# Tuning an antibody Fv against a PaaI family thioesterase

Our target is a PaaI family thioesterase from Pseudomonadota: MDRPVPPEGWKAMEFPGLIGRLGPLLSQRNGDGWRYGLVVEPMHTNVLGIVHGGTLMTLLDQTATLEAVWRTRERSIVTISMTTRFLGAGRLGDLLVGEGRLTKVTRSLIFLEAAISAGGEPVADASVIMKRTGTGGKE

Our starting binder is an antibody Fv: VH: EVQLLESGGGLVQPGGSLRLSCAASGFTISSKIMGWVRQAPGKGLEWVSSIITSAGYTYYADSVKGRFTISRDNSKNTLYLQMNSLRAEDTAVYYCAKIAVPGSLNDGGYWGQGTLVTVSS VL: DIQMTQSPSSLSASVGDRVTITCRASQYIGLMLNWYQQKPGKAPKLLIYSTSRLQSGVPSRFSGSGSGTDFTLTISSLQPEDFATYYCQQLGTFRFTFGQGTKVEIK

This is the structural model for those sequences.
Amino acid sequence: MDRPVPPEGWKAMEFPGLIGRLGPLLSQRNGDGWRYGLVVEPMHTNVLGIVHGGTLMTLLDQTATLEAVWRTRERSIVTISMTTRFLGAGRLGDLLVGEGRLTKVTRSLIFLEAAISAGGEPVADASVIMKRTGTGGKE
Amino acid sequence: EVQLLESGGGLVQPGGSLRLSCAASGFTISSKIMGWVRQAPGKGLEWVSSIITSAGYTYYADSVKGRFTISRDNSKNTLYLQMNSLRAEDTAVYYCAKIAVPGSLNDGGYWGQGTLVTVSS
Amino acid sequence: DIQMTQSPSSLSASVGDRVTITCRASQYIGLMLNWYQQKPGKAPKLLIYSTSRLQSGVPSRFSGSGSGTDFTLTISSLQPEDFATYYCQQLGTFRFTFGQGTKVEIK
């Protein structure tokens, strides 16, 4: 099946694994940072036909990860905590838009807030803690 | 009161072109799943094309891919179907539709009354 | 593409009868199935979406059930205005294919 052409101002990102299978994940420059997009397809929905909470948590985690990498340049990180609120229903055909905000960086931890909206309305948010798993002596 | 009104059908020779329009009222098409469905005389419903208006993603039946183009104009709240290289088997009533999705009580499904396209020499 | 097979292709029934129409998808579609009614010379009308949710204004004698690949539309007590052709449509992909239709006629 042909991949759709991204909307103007967005580009498709290529990822292996879970993100690639759920994708394409879209990205768009937003000031000095980025925001990310995912079009809701049938595979993203739950048995009620609205966006699966797991899909939203996956998008929140990926949004936070990409924001952390962009702001800190640290690529060896893992999520150790994510506290999520589900605020509204995402629907088939929505463009989910994810934005992250770095709140604190310590020696071994990165703290972020991430949020997802559709059409400007809140869908979900999360507080995220990531741990640096560096090689060459960092923790 | 949701309404979809198709226009632009008519008689055309094989190889010709037509552009169908669908004017929507009672809702905005900008965050919806919209589509075209056709029905040949005496036949069932055939999905033709859909557009995910939030992102502009488009999908086409194999029988029309490469010849038909779905598009929209959000400022006019209007959906379009550009039909090129028309063939006799494209003869049908063409319906514009808004596809119902769960997650909102106000987000039902609706059809226009259809516009006839006849492809004949 | 996902193929949708309706059964039966046609049926004859009397007013007051319970009518059951089935639709089978060629692959798993969860609950992503809509049902439509069409009378001769008229546009289709949505009856049920997401397998079992009634569109506004649709009488409660219509109901839908199923999941995965097997789905059923039921009319609990057929009325004169229900003689029509019924179609299922899958939304398991954005290529929204229809079943071939089931014509419900007066016995």
């Amino acid at each position: 099946m042909d991949r759709p052409v991204p909307p103007e101002g967005w580009k498709a990102m290529e990822f292996p694994g879970l993100i690639g299978r759920l994708g394409p994940l879209l990205s768009q420059r937003n000031g000095d940072g980025w925001r990310y997009g995912l079009v809701v397809e049938p595979m993203h929905t739950n048995v009620l036909g609205i966006v699966h909470g797991g899909t939203l948590m996956t998008l929140l985690d990926q949004t936070a990860t990409l924001e952390a990498v962009w702001r800190t340049r640290e690529r060896s990180i893992v999520t150790i905590s994510m506290t999520t609120r589900f605020l509204g229903a995402g629907r088939l055909g929505d463009l989910l838009v994810g934005e992250g905000r770095l709140t604190k960086v310590t020696r071994s931890l990165i703290f972020l807030e991430a949020a997802i909206s559709a059409g400007g309305e809140p869908v979900a948010d999360a507080s995220v803690i990531m741990k640096r798993t560096g090689t060459g002596g960092k923790e | 009161e949701v309404q979809l009104l198709e226009s632009g059908g008519g008689l055309v020779q094989p190889g010709g072109s037509l552009r169908l329009s669908c004017a929507a009222s009672g809702f905005t098409i900008s965050s919806k799943i919209m589509g075209w469905v056709r029905q040949a005389p005496g036949k069932g419903l055939e999905w033709v094309s859909s557009i995910i208006t939030s992102a502009g993603y488009t999908y086409y039946a194999d029988s029309v891919k490469g010849r038909f183009t779905i598009s929209r104009d959000n400022s006019k709240n209007t959906l379009y179907l550009q039909m090129n290289s028309l063939r006799a088997e494209d003869t049908a009533v063409y319906y514009c539709a808004k596809i119902a999705v769960p997650g909102s009580l106000n987000d039902g499904g609706y059809w226009g009354q259809g516009t006839l396209v006849t492809v004949s020499s | 593409d996902i193929q949708m097979t309706q059964s039966p292709s046609s049926l004859s029934a009397s007013v007051g009868d319970r009518v059951t129409i089935t639709c089978r998808a060629s692959q798993y579609i969860g609950l992503m199935l809509n049902w439509y009614q069409q009378k001769p010379g008229k546009a289709p009308k949505l009856l049920i979406y997401s397998t079992s949710r009634l569109q506004s204004g649709v009488p409660s004698r219509f109901s839908g059930s199923g999941s995965g690949t097997d789905f059923t539309l039921t009319i609990s007590s057929l009325q004169p205005e229900d003689f029509a052709t019924y179609y299922c449509q899958q939304l398991g992909t954005f290529r929204f294919t229809f079943g071939q239709g089931t014509k419900v006629e007066i016995k």

HC and LC denote its heavy and light chains, each numbered sequentially. Every structure and effect here is computed rather than measured, resting on how a structure prediction model rates the interface.

Let's look at the site. A target loop presents Arg91 and Leu92, then enters a strand at Gly93. HC Ile33, HC Val101 and LC Phe94 gather around Leu92, while HC Ile52 lies against Gly93 and HC Asp107 pairs with Arg91. To one side, HC Tyr57 covers target Pro4 and Val39. To the other, LC Leu31 meets target Val47.

## Trial 1: HC Y59M

We begin with HC Y59M in CDR-H2, which is predicted to bind far worse than the starting design. Tyr59 only grazes target Pro4, yet with methionine the antibody cannot be placed reliably. So light a contact doesn't explain the loss; perhaps the ring supports the binder's own loops. The starting design remains the parent, our best so far.

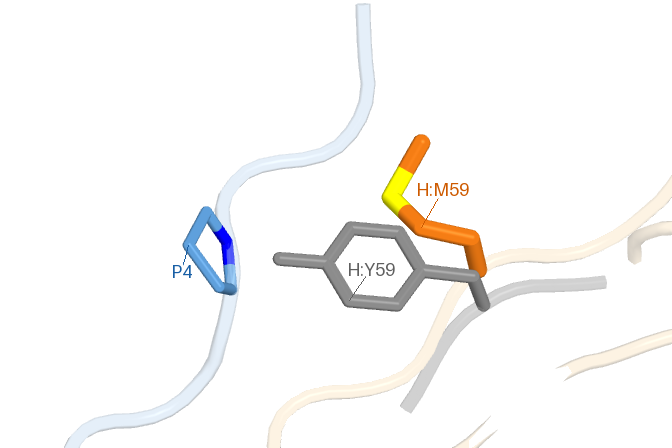
HC Y59M near target Pro4, with the old side chain gray, the new one orange and the target blue. These views use one predicted model apiece and draw its polar contacts as dashes; the text follows the consensus of the predictions, so the two can differ.

## Trial 2: HC S54R / LC F94P

Pairing HC S54R with LC F94P makes predicted binding much worse. In the parent, HC Ser54 hydrogen-bonds to the backbone of target Gly93 and Leu95, and LC Phe94 rests on target Glu41, Pro42 and Leu92. The mutant yields no trustworthy arrangement. Arginine may be too bulky, or proline may distort CDR-L3 while removing its ring. Neither is kept.

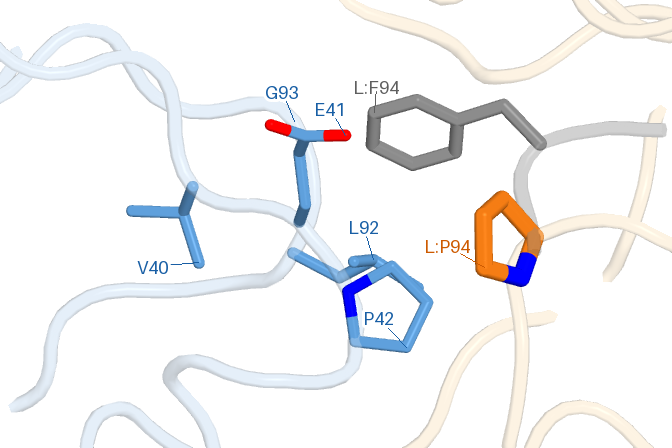
LC F94P beside target Glu41, Pro42 and Leu92.

## Trial 3: HC S54A / LC L31I

With HC S54A and LC L31I, the design is predicted to bind better. HC Ala54 gives up serine's hydrogen bonds and merely brushes target Gly93 and Leu95. At LC 31, the contact moves from target Val47 to Leu48 and Gly49. Elsewhere, HC Ala55 picks up target Val39, and LC Leu91 reaches target Leu92.

Notice that hydrogen bonds can be expendable, perhaps because they only replace bonds to water. We can't divide the credit, and both mutations enter the parent.

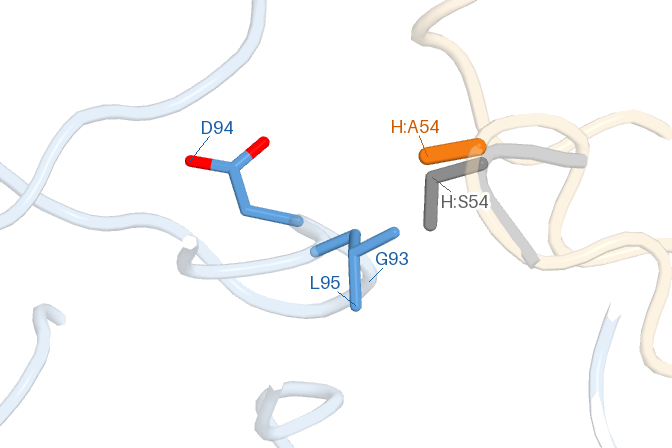
HC S54A beside target Gly93, Asp94 and Leu95.

## Trial 4: HC I52L

HC I52L, on its own, gives better predicted binding. Both isomers lie against target Gly93, where the absence of a side chain leaves the backbone accessible. LC Phe94 now reaches that glycine too, while HC Ala55 eases off target Val39 and LC Ile31 leaves target Gly49. Moving the side chain's branch outward may improve the fit around Gly93. Leu52 is carried forward.

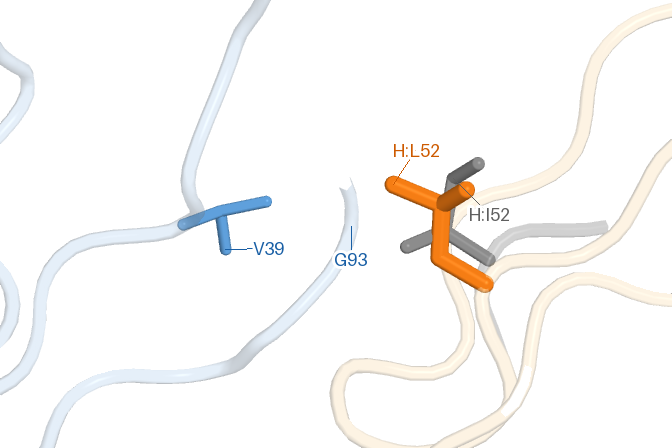
HC I52L with target Val39 and Gly93.

## Trial 5: HC I33L/T58L

The HC I33L/T58L variant is predicted to bind far worse, so the parent stands. HC Ile33 sits on target Leu92 and Gly93, whereas HC Thr58 has no consistent partner. After mutation, no dependable complex emerges. Its central location makes position 33 the natural suspect, but losing a strand-friendly threonine could also matter.

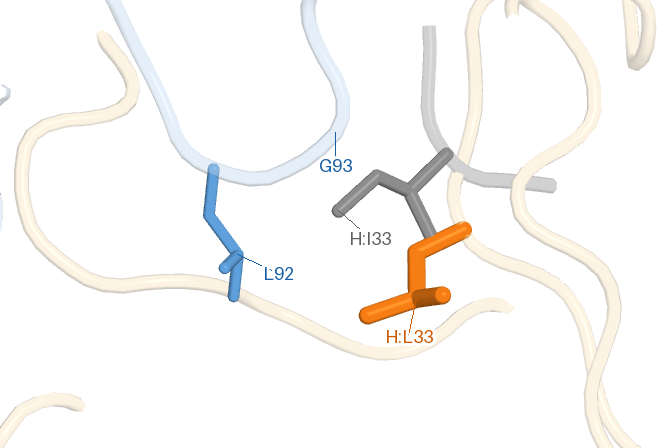
HC I33L beside target Leu92 and Gly93.

## Trial 6: HC A54P/Y57H

Next comes HC A54P/Y57H, also expected to bind much worse. The parent's Tyr57 spreads across target Pro4, Pro6, Pro7 and Val39, a familiar pairing of an aromatic face with proline rings. HC Ala54 just skims target Gly93 and Leu95. The mutant's placement is too uncertain to read. Histidine offers less nonpolar surface, and proline may strain CDR-H2. We keep neither.

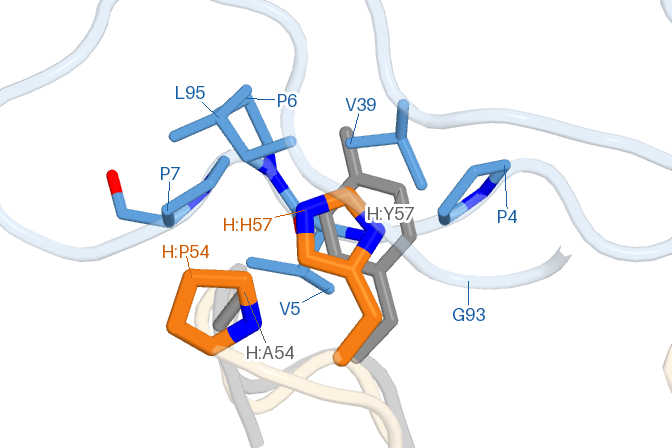
HC A54P/Y57H with target Pro4 through Pro7, Val39, Gly93 and Leu95.

## Trial 7: HC L52I/Y57H

Predicted binding is far worse for HC L52I/Y57H, and the parent is unchanged. HC Ile52 still meets target Gly93, although LC Phe94 no longer does. HC His57 retains target Pro4 and Val39 and hydrogen-bonds to the Val5 backbone, but loses Pro6 and Pro7. Undoing trial 4 presumably costs something, and the size of the drop suggests that uncovering the prolines costs something too.

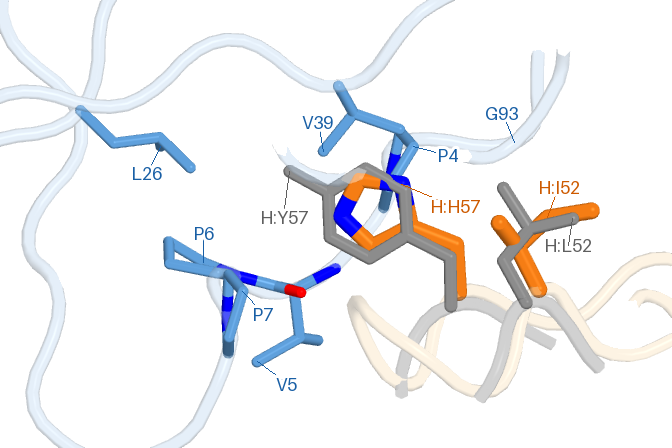
HC L52I/Y57H with target Pro4 through Pro7, Val39 and Gly93.

## Trial 8: HC S31W/G103D

HC S31W/G103D is predicted to bind about as well as the parent. Both original residues make only glancing contact. Tryptophan now covers target Asp94, Leu95, Ala118 and Gly119, and aspartate lies against target Ile50 and Arg91 without forming a salt bridge. The added contact brings no gain, possibly because stripping water from charged groups offsets it. The pair is left behind.

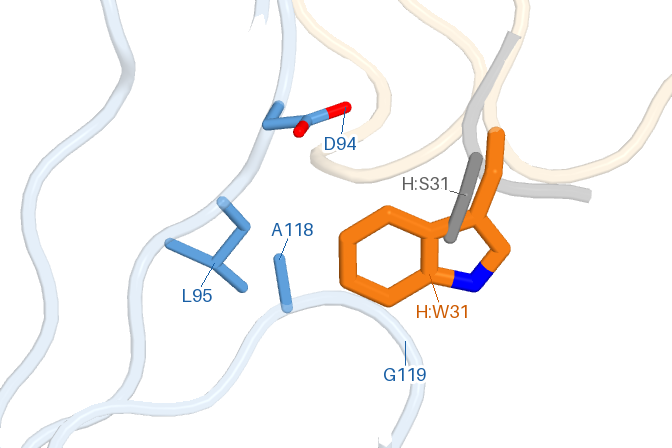
HC S31W with target Asp94, Leu95, Ala118 and Gly119.

## Trial 9: HC S31L/S104D

Now take HC S31L/S104D, which is predicted to bind better. HC Leu31 settles against target Gly119, which serine hardly reaches. In CDR-H3, Asp104 turns a faint contact with target Arg91 into a salt bridge. Charge pairing is an appealing explanation, but the leucine arrives with it and may contribute. Both join the parent.

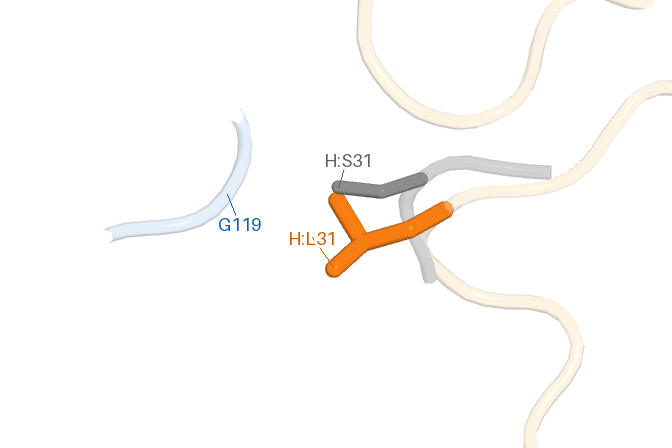
HC S31L beside target Gly119.

## Trial 10: LC F94W

The single mutation LC F94W is predicted to bind far worse. Tryptophan keeps phenylalanine's contacts with target Glu41, Pro42 and Leu92 but loses Gly93, and LC Met32 comes away from target Thr45 and Gly49. The larger ring may wedge the light chain off the neighboring loop. Phenylalanine stays.

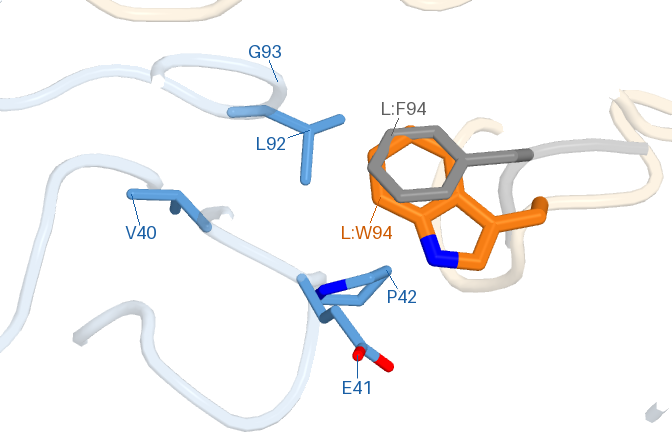
LC F94W among target Glu41, Pro42, Leu92 and Gly93.

## Trial 11: HC A55Q / LC I31V

Together, HC A55Q and LC I31V lead to much worse predicted binding, and both are dropped. Where alanine skims target Pro7 and Val39, glutamine presses on both, reaches Leu95 and hydrogen-bonds to the Gly93 backbone. LC Val31 keeps target Leu48 and adds Val47. These richer contacts don't account for the result, though crowding at HC 55 is possible.

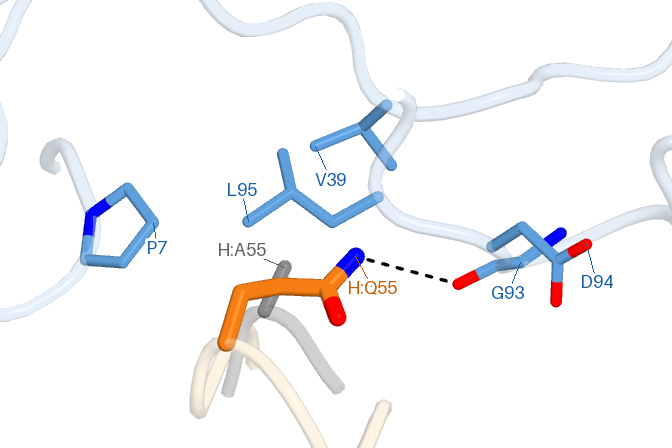
HC A55Q with target Pro7, Val39, Gly93 and Leu95.

## Trial 12: HC V101L / LC L91V

The design carrying HC V101L and LC L91V is expected to bind far worse. Both positions flank target Leu92. The lengthened HC residue still touches it, but the shortened LC residue scarcely does, and LC Met32 loses target Thr45. Apparently, bulk added on one side doesn't replace bulk removed from the other. We stay with the parent.

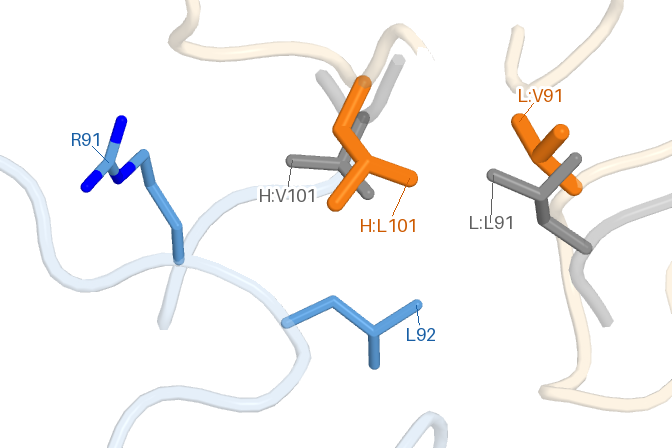
HC V101L / LC L91V around target Arg91 and Leu92.

## Trial 13: HC A55T / LC F94S

For HC A55T with LC F94S, predicted binding is again much worse. Threonine engages target Pro7, Val39 and Leu95 more fully than alanine does. Serine, however, loses target Leu92 and Gly93 and only grazes Glu41 and Pro42, while LC Met32 leaves target Thr45. A gap in place of the ring and crowding at HC 55 could both contribute. Neither mutation is retained.

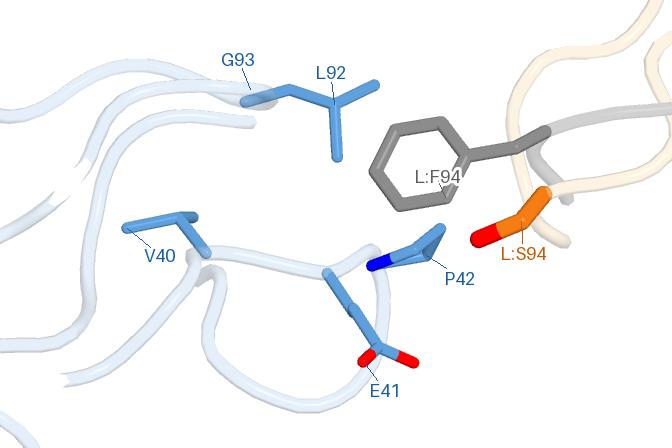
LC F94S with target Glu41, Pro42, Leu92 and Gly93.

## Trial 14: HC L52V/A55G

Trimming two side chains with HC L52V/A55G gives a design predicted to bind far worse. Valine still meets target Gly93, but HC Gly55 loses alanine's light contacts. HC Thr53 gains a hydrogen bond to the Gly93 backbone, and HC Leu31 slips off target Gly119. The smaller residues may let CDR-H2 shift or loosen. The parent holds.

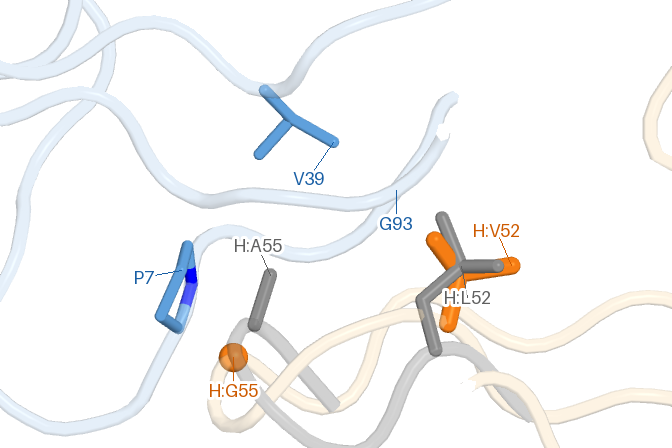
HC L52V/A55G near target Pro7, Val39 and Gly93.

## Trial 15: HC L52I / LC F94S

HC L52I combined with LC F94S is predicted to bind worse and is set aside. Serine again gives up target Leu92 and Gly93, and LC Met32 loses target Thr45. Meanwhile, isoleucine touches target Val39 as well as Gly93, and HC Tyr59 hydrogen-bonds to target Glu41. The loss is milder than in trial 13, suggesting either that these contacts compensate or that HC Thr55 carries its own cost.

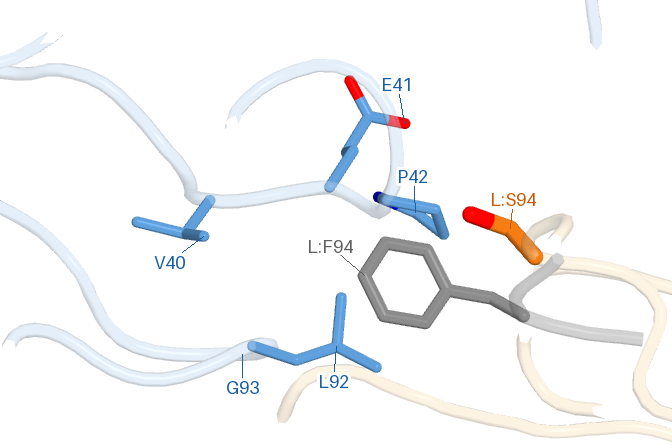
LC F94S facing target Val40 through Pro42, Leu92 and Gly93.

## Trial 16: LC I31S/F94L

LC I31S/F94L leaves predicted binding essentially unchanged. Serine trades isoleucine's contact with target Leu48 for a hydrogen bond to the Val47 backbone. LC Leu94 misses target Gly93 but preserves Glu41, Pro42 and Leu92. LC Met32 exchanges target Thr45 for Leu92, and HC Tyr57 gains target Pro6. Leucine seems a workable substitute for the ring, at least in this pairing. The parent remains.

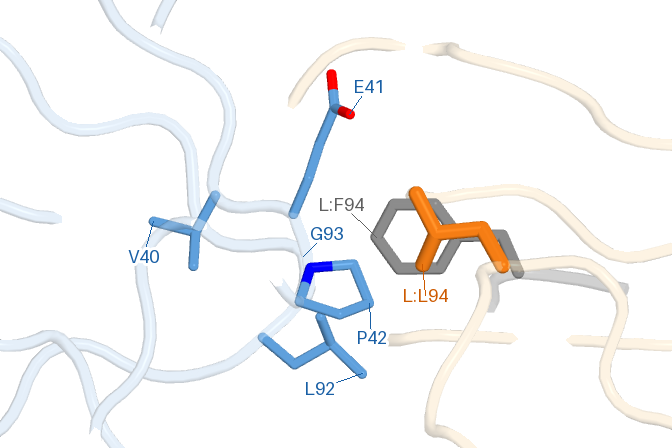
LC F94L with target Glu41, Pro42, Leu92 and Gly93.

## The resulting design

The best design overall comes from trial 9 and carries HC S31L/I52L/S54A/S104D and LC L31I. It is predicted to bind far better than the start, with moderate confidence in the modelled interface.

Here is its sequence: VH: EVQLLESGGGLVQPGGSLRLSCAASGFTISLKIMGWVRQAPGKGLEWVSSILTAAGYTYYADSVKGRFTISRDNSKNTLYLQMNSLRAEDTAVYYCAKIAVPGDLNDGGYWGQGTLVTVSS VL: DIQMTQSPSSLSASVGDRVTITCRASQYIGIMLNWYQQKPGKAPKLLIYSTSRLQSGVPSRFSGSGSGTDFTLTISSLQPEDFATYYCQQLGTFRFTFGQGTKVEIK

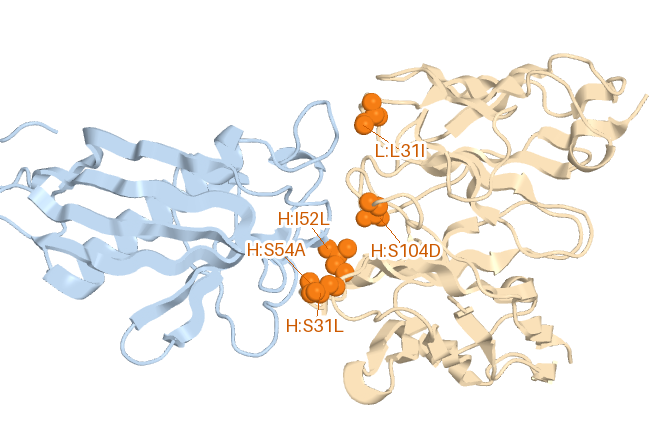
The whole complex, with the target pale blue, the binder pale orange and side chains that differ from the start as orange spheres.

## What this target wants

The predictions favor a closely fitted hydrophobic cradle around target Leu92 and Gly93, built from HC Ile33, Leu52 and Val101 with LC Leu91 and Phe94. Shape matters: leucine outperforms isoleucine at HC 52, and LC 94 suits phenylalanine, or possibly leucine.

Around that core, they favor tyrosine at HC 57 over the target's N-terminal prolines, tyrosine at HC 59, and small alanines at HC 54 and 55. They also favor an aspartate at HC 104 facing target Arg91, and aliphatic residues at HC 31 and LC 31 beside target Gly119 and Leu48, respectively. Apart from HC 59, these outer preferences rest on paired mutations, and LC 31 may also accept serine.

They argue against tryptophan at LC 94 and, less directly, against serine or proline there, arginine or proline at HC 54, histidine at HC 57, and resizing HC 55. Extra contacts or hydrogen bonds are no guarantee of better predicted binding, so preserve the fit around target Leu92 and Gly93 first.